Changing a nanobody against an Ead/Ea22-like protein

The target was an Ead/Ea22-like family protein from Enterobacteriaceae: MSIRTYAVNCNDAWLNTEGDDISGSYVKYKDHQEVVAALEARCAALAAENAALKQSEKEFNNFCRQEYYGWEDNFTETPATDALLAEVRAQGVDMARNAMIDFVDGEVGPNKNVPGLIRGAEICVSIAEQLREGGNQ

The starting nanobody, numbered sequentially rather than by an antibody scheme, was: QVQLAETGGGLVQPGGARTLSCAASESVSRMIGVGWYRQAPGKPRELVAEIYRGGNLYYGDSLKGRFTISRDNAANTVNLQMNNLAPEDTALYYCNAEELSYYTFNHYWGQGTQVTVSS

Folding the sequences together gives this model.
């Protein structure tokens, strides 16, 4: 996947410059966001396929345990995918933390709920840490 | 890592006033919250007052508007003005700061300063 690049000049005009290596290359934040979103969607699809294959493997082991004496389960390990999923989940929790803190930062004047929101954000930090640690294998 | 030092405690007569000050070794303006807790003998520690990074305030219900918290970012201090003190305000008062740094949540505490209200 490629991304459109630009050069910046002293007149603040954006030029569409492909292959310009002399003055440096920049990307628009919107174009960057679009590429990131597309890559995240591809990663989510691959993660869903991984989970479905692991579920089929689990079901196969369950069947074999019922049908064969002394069956030993066989599991495929996917440590890179598992670590990625743990990080994605932890980042989702970090977003909840940030939302609570952004609300607190934006409040003007007394609000009795602020101490509770800060405790909630602290809990989110702990949950995200647990998710990240569970993903490191 | 962040050091907090309280001053201003001591013996005060009922109805008197006192200002506690907390000096921080690092910027108080980046802390999510800075404030004061107190602990009387035989009681759990309680939040007295806190200033949050966005400027909003919290005061404990038991203070009945007698206390005012303020923050001086230039001097890097947090102050608690206490008025009309009563014997029930006798406690060890602690400065507290709360920090979200990268992905960690840290609490910093001072050593505490004693306020004793007695005739």
């Amino acid at each position: 996947m490629s991304i459109r690049t630009y050069a910046v000049n002293c007149n603040d005009a954006w030029l569409n410059t492909e292959g310009d290596d002399i003055s440096g290359s920049y990307v628009k934040y919107k174009d960057h966001q679009e590429v990131v979103a597309a890559l995240e969607a591809r990663c989510a699809a691959l993660a869903a396929e991984n989970a479905a294959l692991k579920q089929s493997e689990k079901e196969f082991n369950n069947f074999c345990r019922q049908e064969y004496y002394g069956w030993e389960d066989n599991f495929t390990e996917t440590p890179a995918t598992d670590a990625l999923l743990a990080e994605v989940r932890a980042q989702g929790v970090d977003m909840a933390r940030n939302a609570m803190i952004d609300f607190v930062d934006g409040e003007v004047g007394p609000n009795k709920n602020v101490p509770g929101l800060i405790r909630g954000a602290e809990i989110c930090v702990s949950i995200a840490e647990q998710l990240r640690e569970g993903g490191n294998q | 890592q962040v050091q907090l030092a309280e001053t201003g405690g001591g013996l005060v007569q009922p109805g008197g006033a006192r200002t506690l000050s907390c000096a921080a070794s690092e910027s108080v303006s980046r802390m999510i919250g800075v404030g004061w807790y107190r602990q009387a003998p035989g009681k759990p520690r309680e939040l007295v007052a806190e200033i949050y990074r966005g400027g909003n305030l919290y005061y404990g219900d038991s203070l009945k508007g007698r206390f005012t918290i303020s923050r001086d970012n230039a001097a890097n201090t947090v102050n608690l003005q206490m008025n009309n003190l009563a014997p029930e305000d006798t406690a060890l008062y602690y400065c507290n700061a709360e920090e979200l740094s990268y992905y960690t949540f840290n609490h910093y505490w001072g050593q505490g300063t004693q306020v004793t209200v007695s005739s």

Every statement about binding here rests on scoring the interfaces of predicted structures, so neither structures nor outcomes were measured.

The first step, F105H in the binder's CDR3, ranked far worse than the starting design. Phe105 had rested against target Ile118, Glu122 and Val125, along one face of a helix. With histidine, the nanobody could not be placed with confidence. The smaller, more polar ring was probably a poor match for this largely hydrophobic patch.

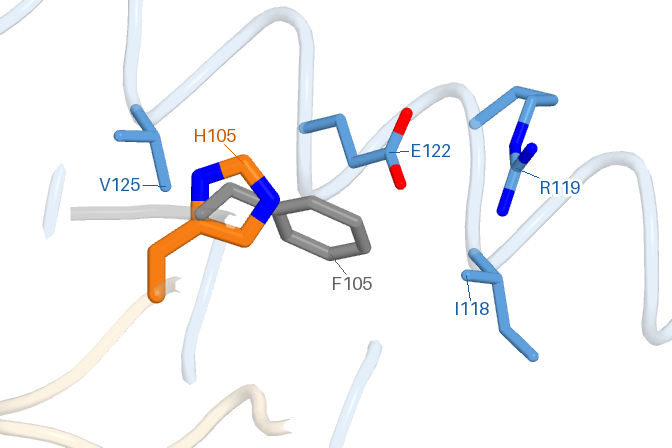
F105H, with the old side chain in gray, the new one in orange, and target Ile118, Arg119, Glu122 and Val125 in blue. These views use one predicted model apiece and draw its polar contacts as dashes; the text goes by what most predictions agree on, which may be fewer bonds.

F105M, at the same position, underperformed the starting design in silico. Methionine kept target Glu122 and Val125 and reached Ala121, but lost Ile118. Binder Ile32 also lost Ile118, and binder Asn56 stopped packing against target Gly109. Hydrophobicity alone apparently could not replace the phenyl ring's fit.

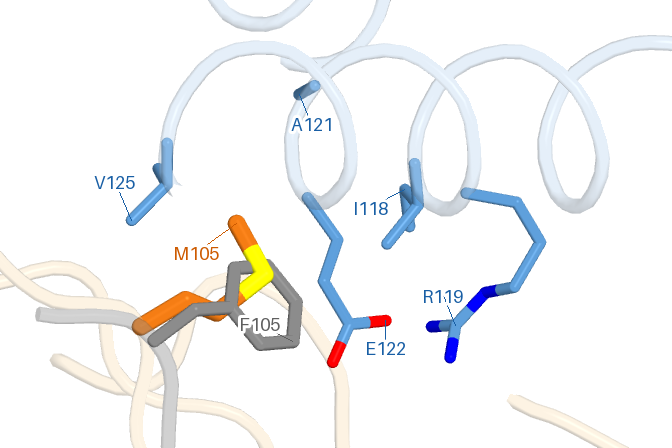
F105M beside target Ile118, Arg119, Ala121, Glu122 and Val125.

Y103R, also in CDR3, gave a better predicted binder and became the current lead. Tyr103 had lain against target Asp94 and Arg132. Arginine gave up Asp94, stayed against Arg132 and formed a salt bridge with target Glu87. The new charge pair plausibly outweighed the cost of placing two arginines close together.

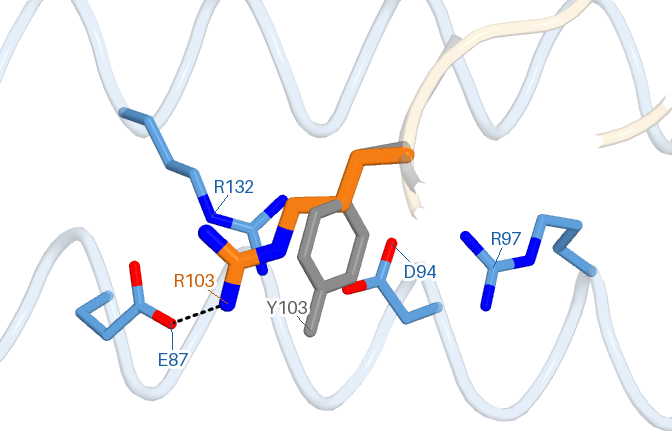
Y103R with target Glu87, Asp94, Arg97 and Arg132.

The CDR2 change L57I ranked about level with the current lead and was not kept. Both side chains only grazed target Pro110, so moving the branch point probably mattered little. A salt bridge between binder framework residue Asp61 and target Lys112 disappeared without evident cost.

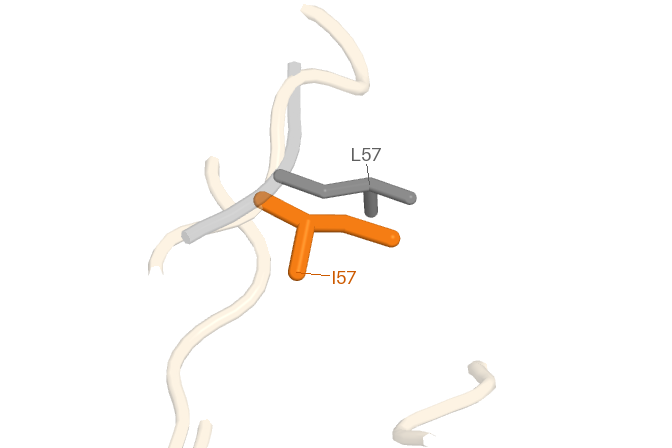
L57I, with no target residue near enough to be drawn.

T104I in CDR3 left the score essentially unchanged, and threonine stayed. Either residue merely brushed target Val125, which suggests that the added hydrophobic bulk had little surface to cover.

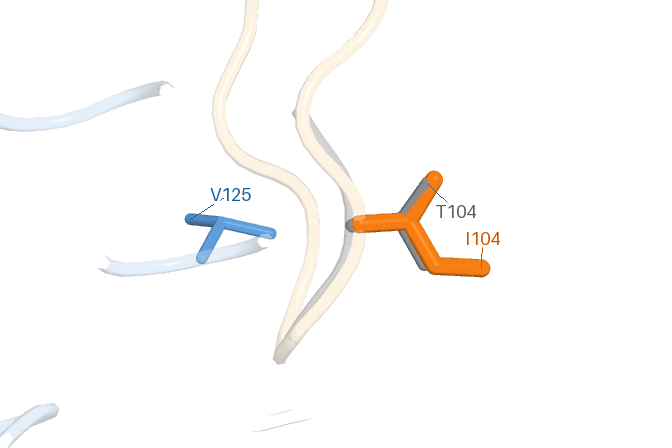
T104I near target Val125.

Next came N56E in CDR2, which was inferior by the score. Asn56 had touched target loop residues Glu107 and Gly109 and hydrogen bonded to the Gly109 backbone. Glutamate lost that bond and lay against target Glu107 and Pro110. Binder Tyr52 traded target Val104 for Pro115, binder Leu47 lost Pro115, and the binder's Asp61 salt bridge broke. A longer, acidic side chain beside an acidic loop residue may have unsettled this side of the interface.

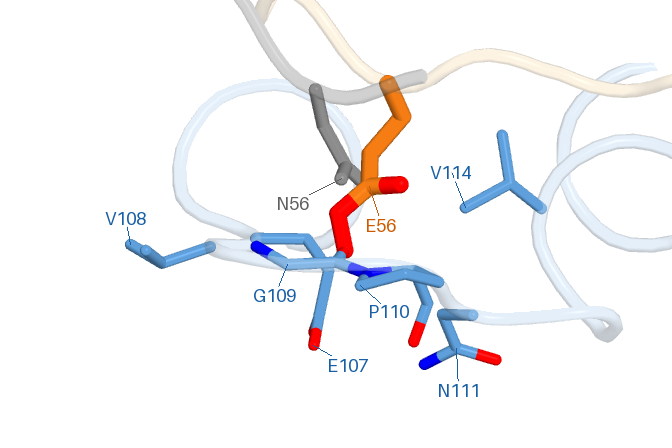
N56E alongside target Glu107, Val108, Gly109, Pro110, Asn111 and Val114.

With R103D, the nanobody was expected to be a weaker binder than the current lead. Aspartate replaced the salt bridge to target Glu87 with one to target Arg132. Although this removed the pairing of like charges, reaching Glu87 with a long side chain seemed to be worth more.

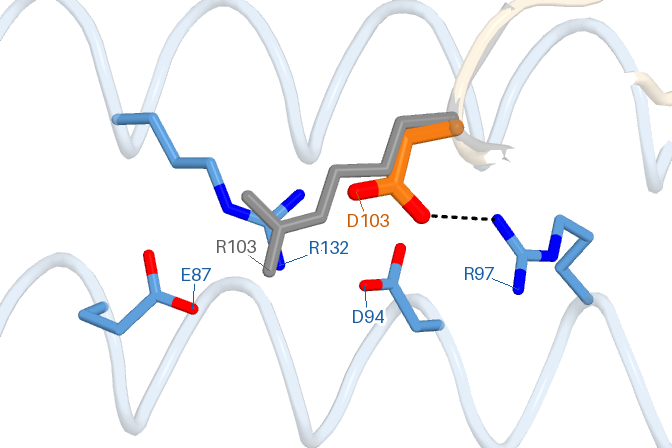
R103D among target Glu87, Asp94, Arg97 and Arg132.

R103G ranked worse than the current lead. Glycine made only glancing contact with target Arg97 and Val125. Losing both the Glu87 salt bridge and the packing against Arg132 was a likely cause, and extra loop flexibility may have contributed.

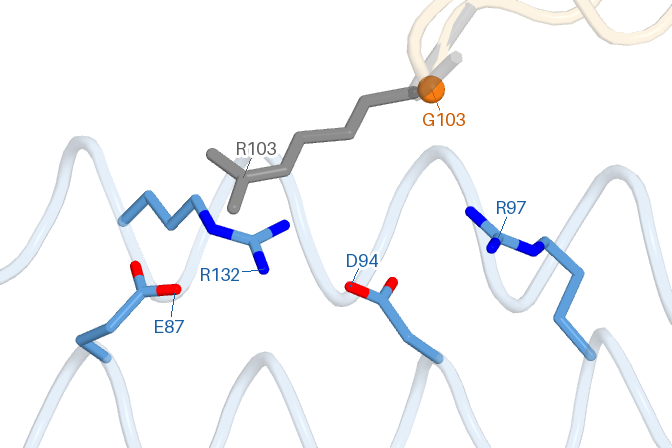
R103G with target Glu87, Asp94, Arg97 and Arg132.

The following step, L100F in CDR3, underperformed in silico. Leu100 had leaned on target Arg97. Phenylalanine kept that contact and added target Ile101 and Val125, while binder Phe105 gained target Ala121. These gains do not explain the result, but they show that touching more of the target need not improve a prediction.

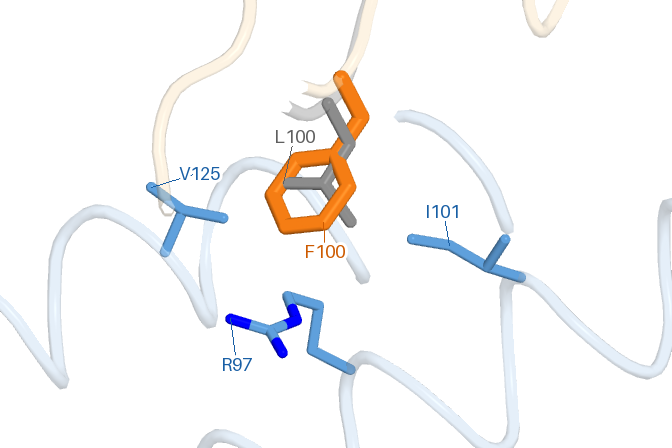
L100F near target Arg97, Ile101 and Val125.

F105Y produced a far poorer predicted binder. Where phenylalanine had covered target Ile118, Glu122 and Val125, tyrosine yielded no reliable model of the complex. The only chemical difference is a hydroxyl at the ring's tip, which may have found neither room nor a hydrogen bond partner.

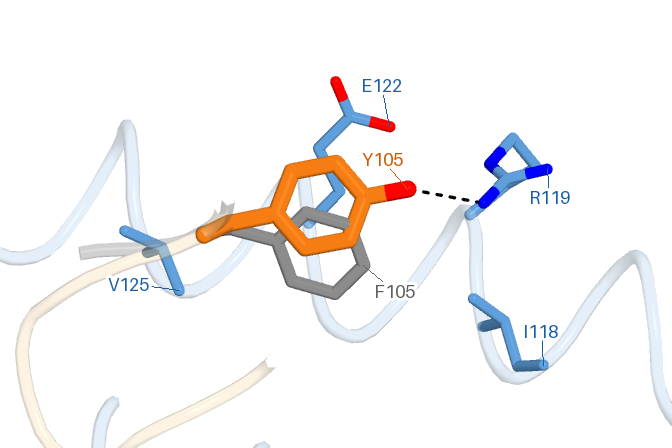
F105Y beside target Ile118, Arg119, Glu122 and Val125.

In CDR1, I32A was far inferior to the current lead by the score. Ile32 had made hydrophobic contact with target Ile101 and Ile118, and with alanine the binding arrangement became uncertain. A methyl group was presumably too small to span those two helical residues.

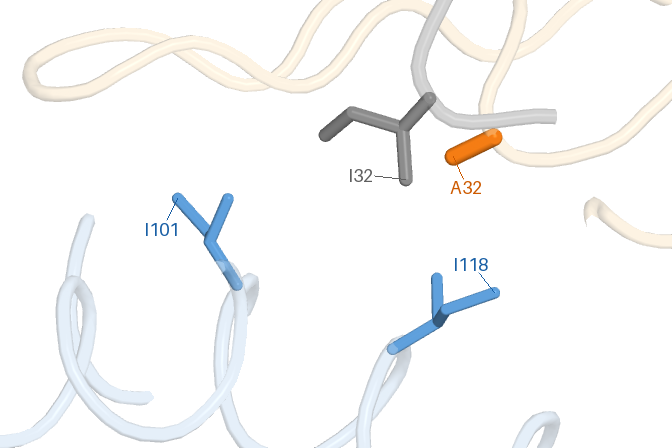
I32A with target Ile101 and Ile118.

Y52E in CDR2 ranked far worse. Tyr52 had nestled against target Val104, Val114 and Ile118, whereas the variant had no dependable placement. Glutamate both removed an aromatic surface and brought a charge to a nonpolar patch, and either could have been responsible.

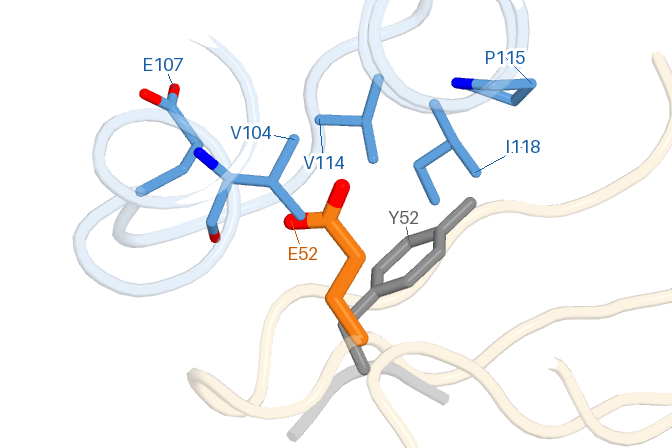
Y52E, laid onto the earlier design's pose, with target Val104, Glu107, Val114, Pro115 and Ile118.

Back in CDR3, R103S was a poorer predicted binder than the current lead. Serine only skimmed target Arg97, Val125 and Arg132, and the bridge to Glu87 was gone. Together with aspartate and glycine, it supported the inference that this position benefited from length and positive charge.

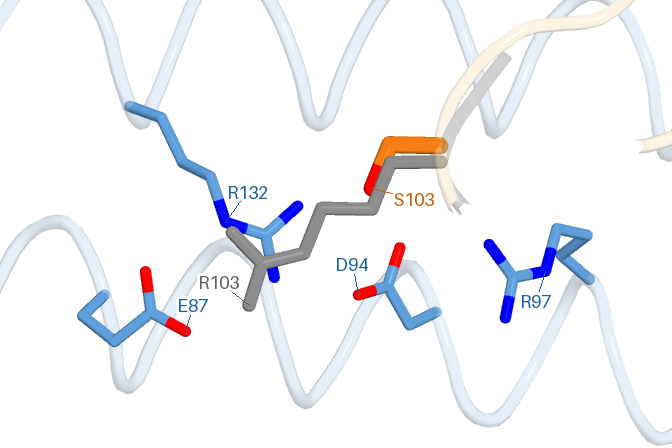
R103S among target Glu87, Asp94, Arg97 and Arg132.

N56A outperformed the current lead in silico and was carried forward alongside Y103R. Alanine gave up asparagine's hydrogen bond to target Gly109 but still touched Glu107, and its backbone now hydrogen bonded to the Glu107 backbone. Binder Gly55 and Leu57 gained main-chain hydrogen bonds with Gly109, and binder Arg53 settled against target Asp105. The small side chain probably let CDR2 approach closely enough to pair with the target loop backbone to backbone, a gain not seen with glutamate.

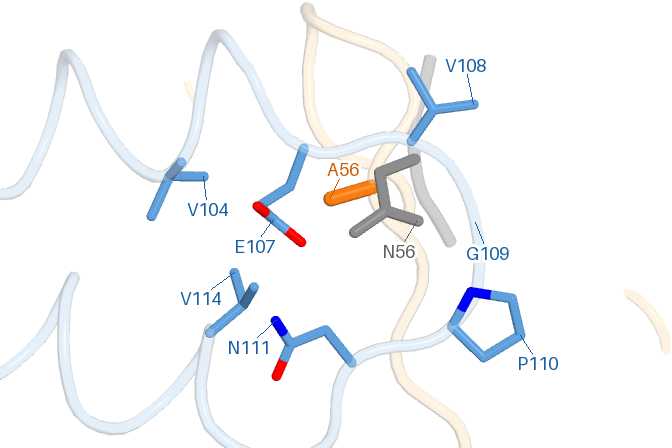
N56A alongside target Val104, Glu107, Val108, Gly109, Pro110, Asn111 and Val114.

F105W, made on this new lead, performed about equally in silico and was not adopted. Tryptophan retained target Ile118, Glu122 and Val125 and added Ile101 and Ala121. Binder Glu98, however, came close to the like charge of target Glu122, which may have offset the broader packing.

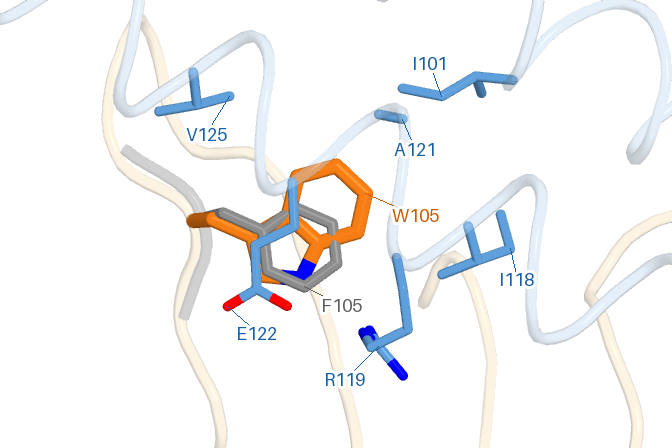
F105W with target Ile101, Ile118, Arg119, Ala121, Glu122 and Val125.

F105K was expected to give a weaker binder than the current lead. Lysine lay along target Glu122 and Val125 without forming a salt bridge and, like methionine, missed Ile118. Binder Glu98 pressed against the similarly charged Glu122, and binder Leu100 moved from target Arg97 to Ile101. A flexible chain seemed able to stand in for the ring only in part.

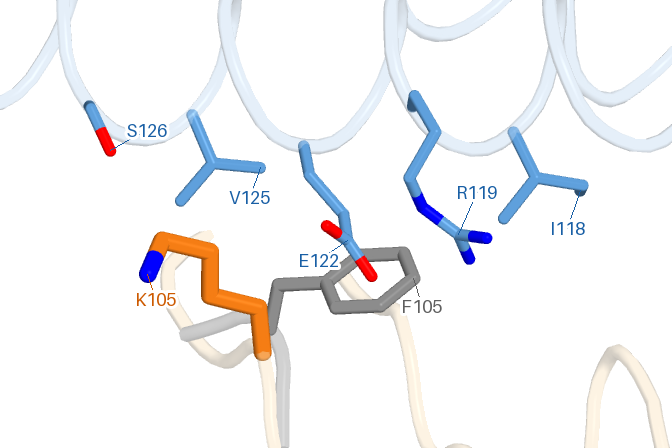
F105K beside target Ile118, Arg119, Glu122, Val125 and Ser126.

The best design overall was Y103R+N56A, which ranked far better than the start and had a moderately confident predicted interface. Its sequence was: QVQLAETGGGLVQPGGARTLSCAASESVSRMIGVGWYRQAPGKPRELVAEIYRGGALYYGDSLKGRFTISRDNAANTVNLQMNNLAPEDTALYYCNAEELSYRTFNHYWGQGTQVTVSS

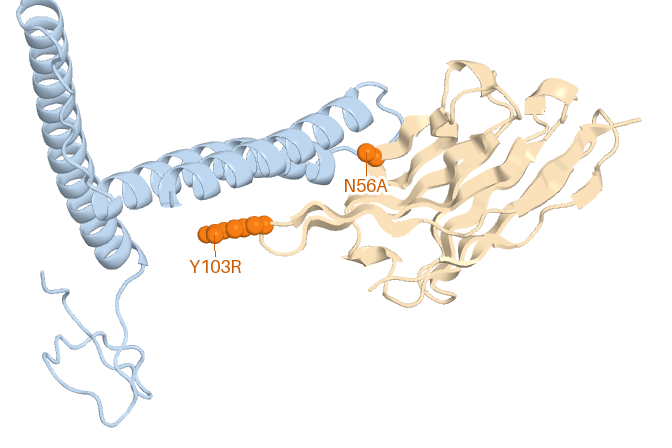
The whole Y103R+N56A complex, with the target in pale blue, the binder in pale orange and the changed side chains as orange spheres.

Against this target, the predictions favored a binder that covered the hydrophobic surface around target Ile118 with a bulky aliphatic residue at position 32 and aromatic residues at 52 and 105. Ile32, Tyr52 and Phe105 filled these roles, with tryptophan a comparable option at 105. They also favored a small residue at binder position 56, where CDR2 paired with the target loop backbone, and arginine at 103, within reach of target Glu87. Leucine was preferred to phenylalanine at 100, while isoleucine at 57 or 104 made little difference.

Other contacts supported the final model but were never tested by a change. Binder Arg53, Asp61 and Glu98 formed salt bridges with target Asp105, Lys112 and Arg119, respectively. Binder Leu47 and Tyr58 lay against target Pro115, and binder His107 hydrogen bonded to target Glu122.

The predictions argued most strongly against alanine at binder position 32, glutamate at 52, and histidine or tyrosine at 105. Less severely, they disfavored flexible chains at 105, glutamate at 56, and small or acidic residues at 103.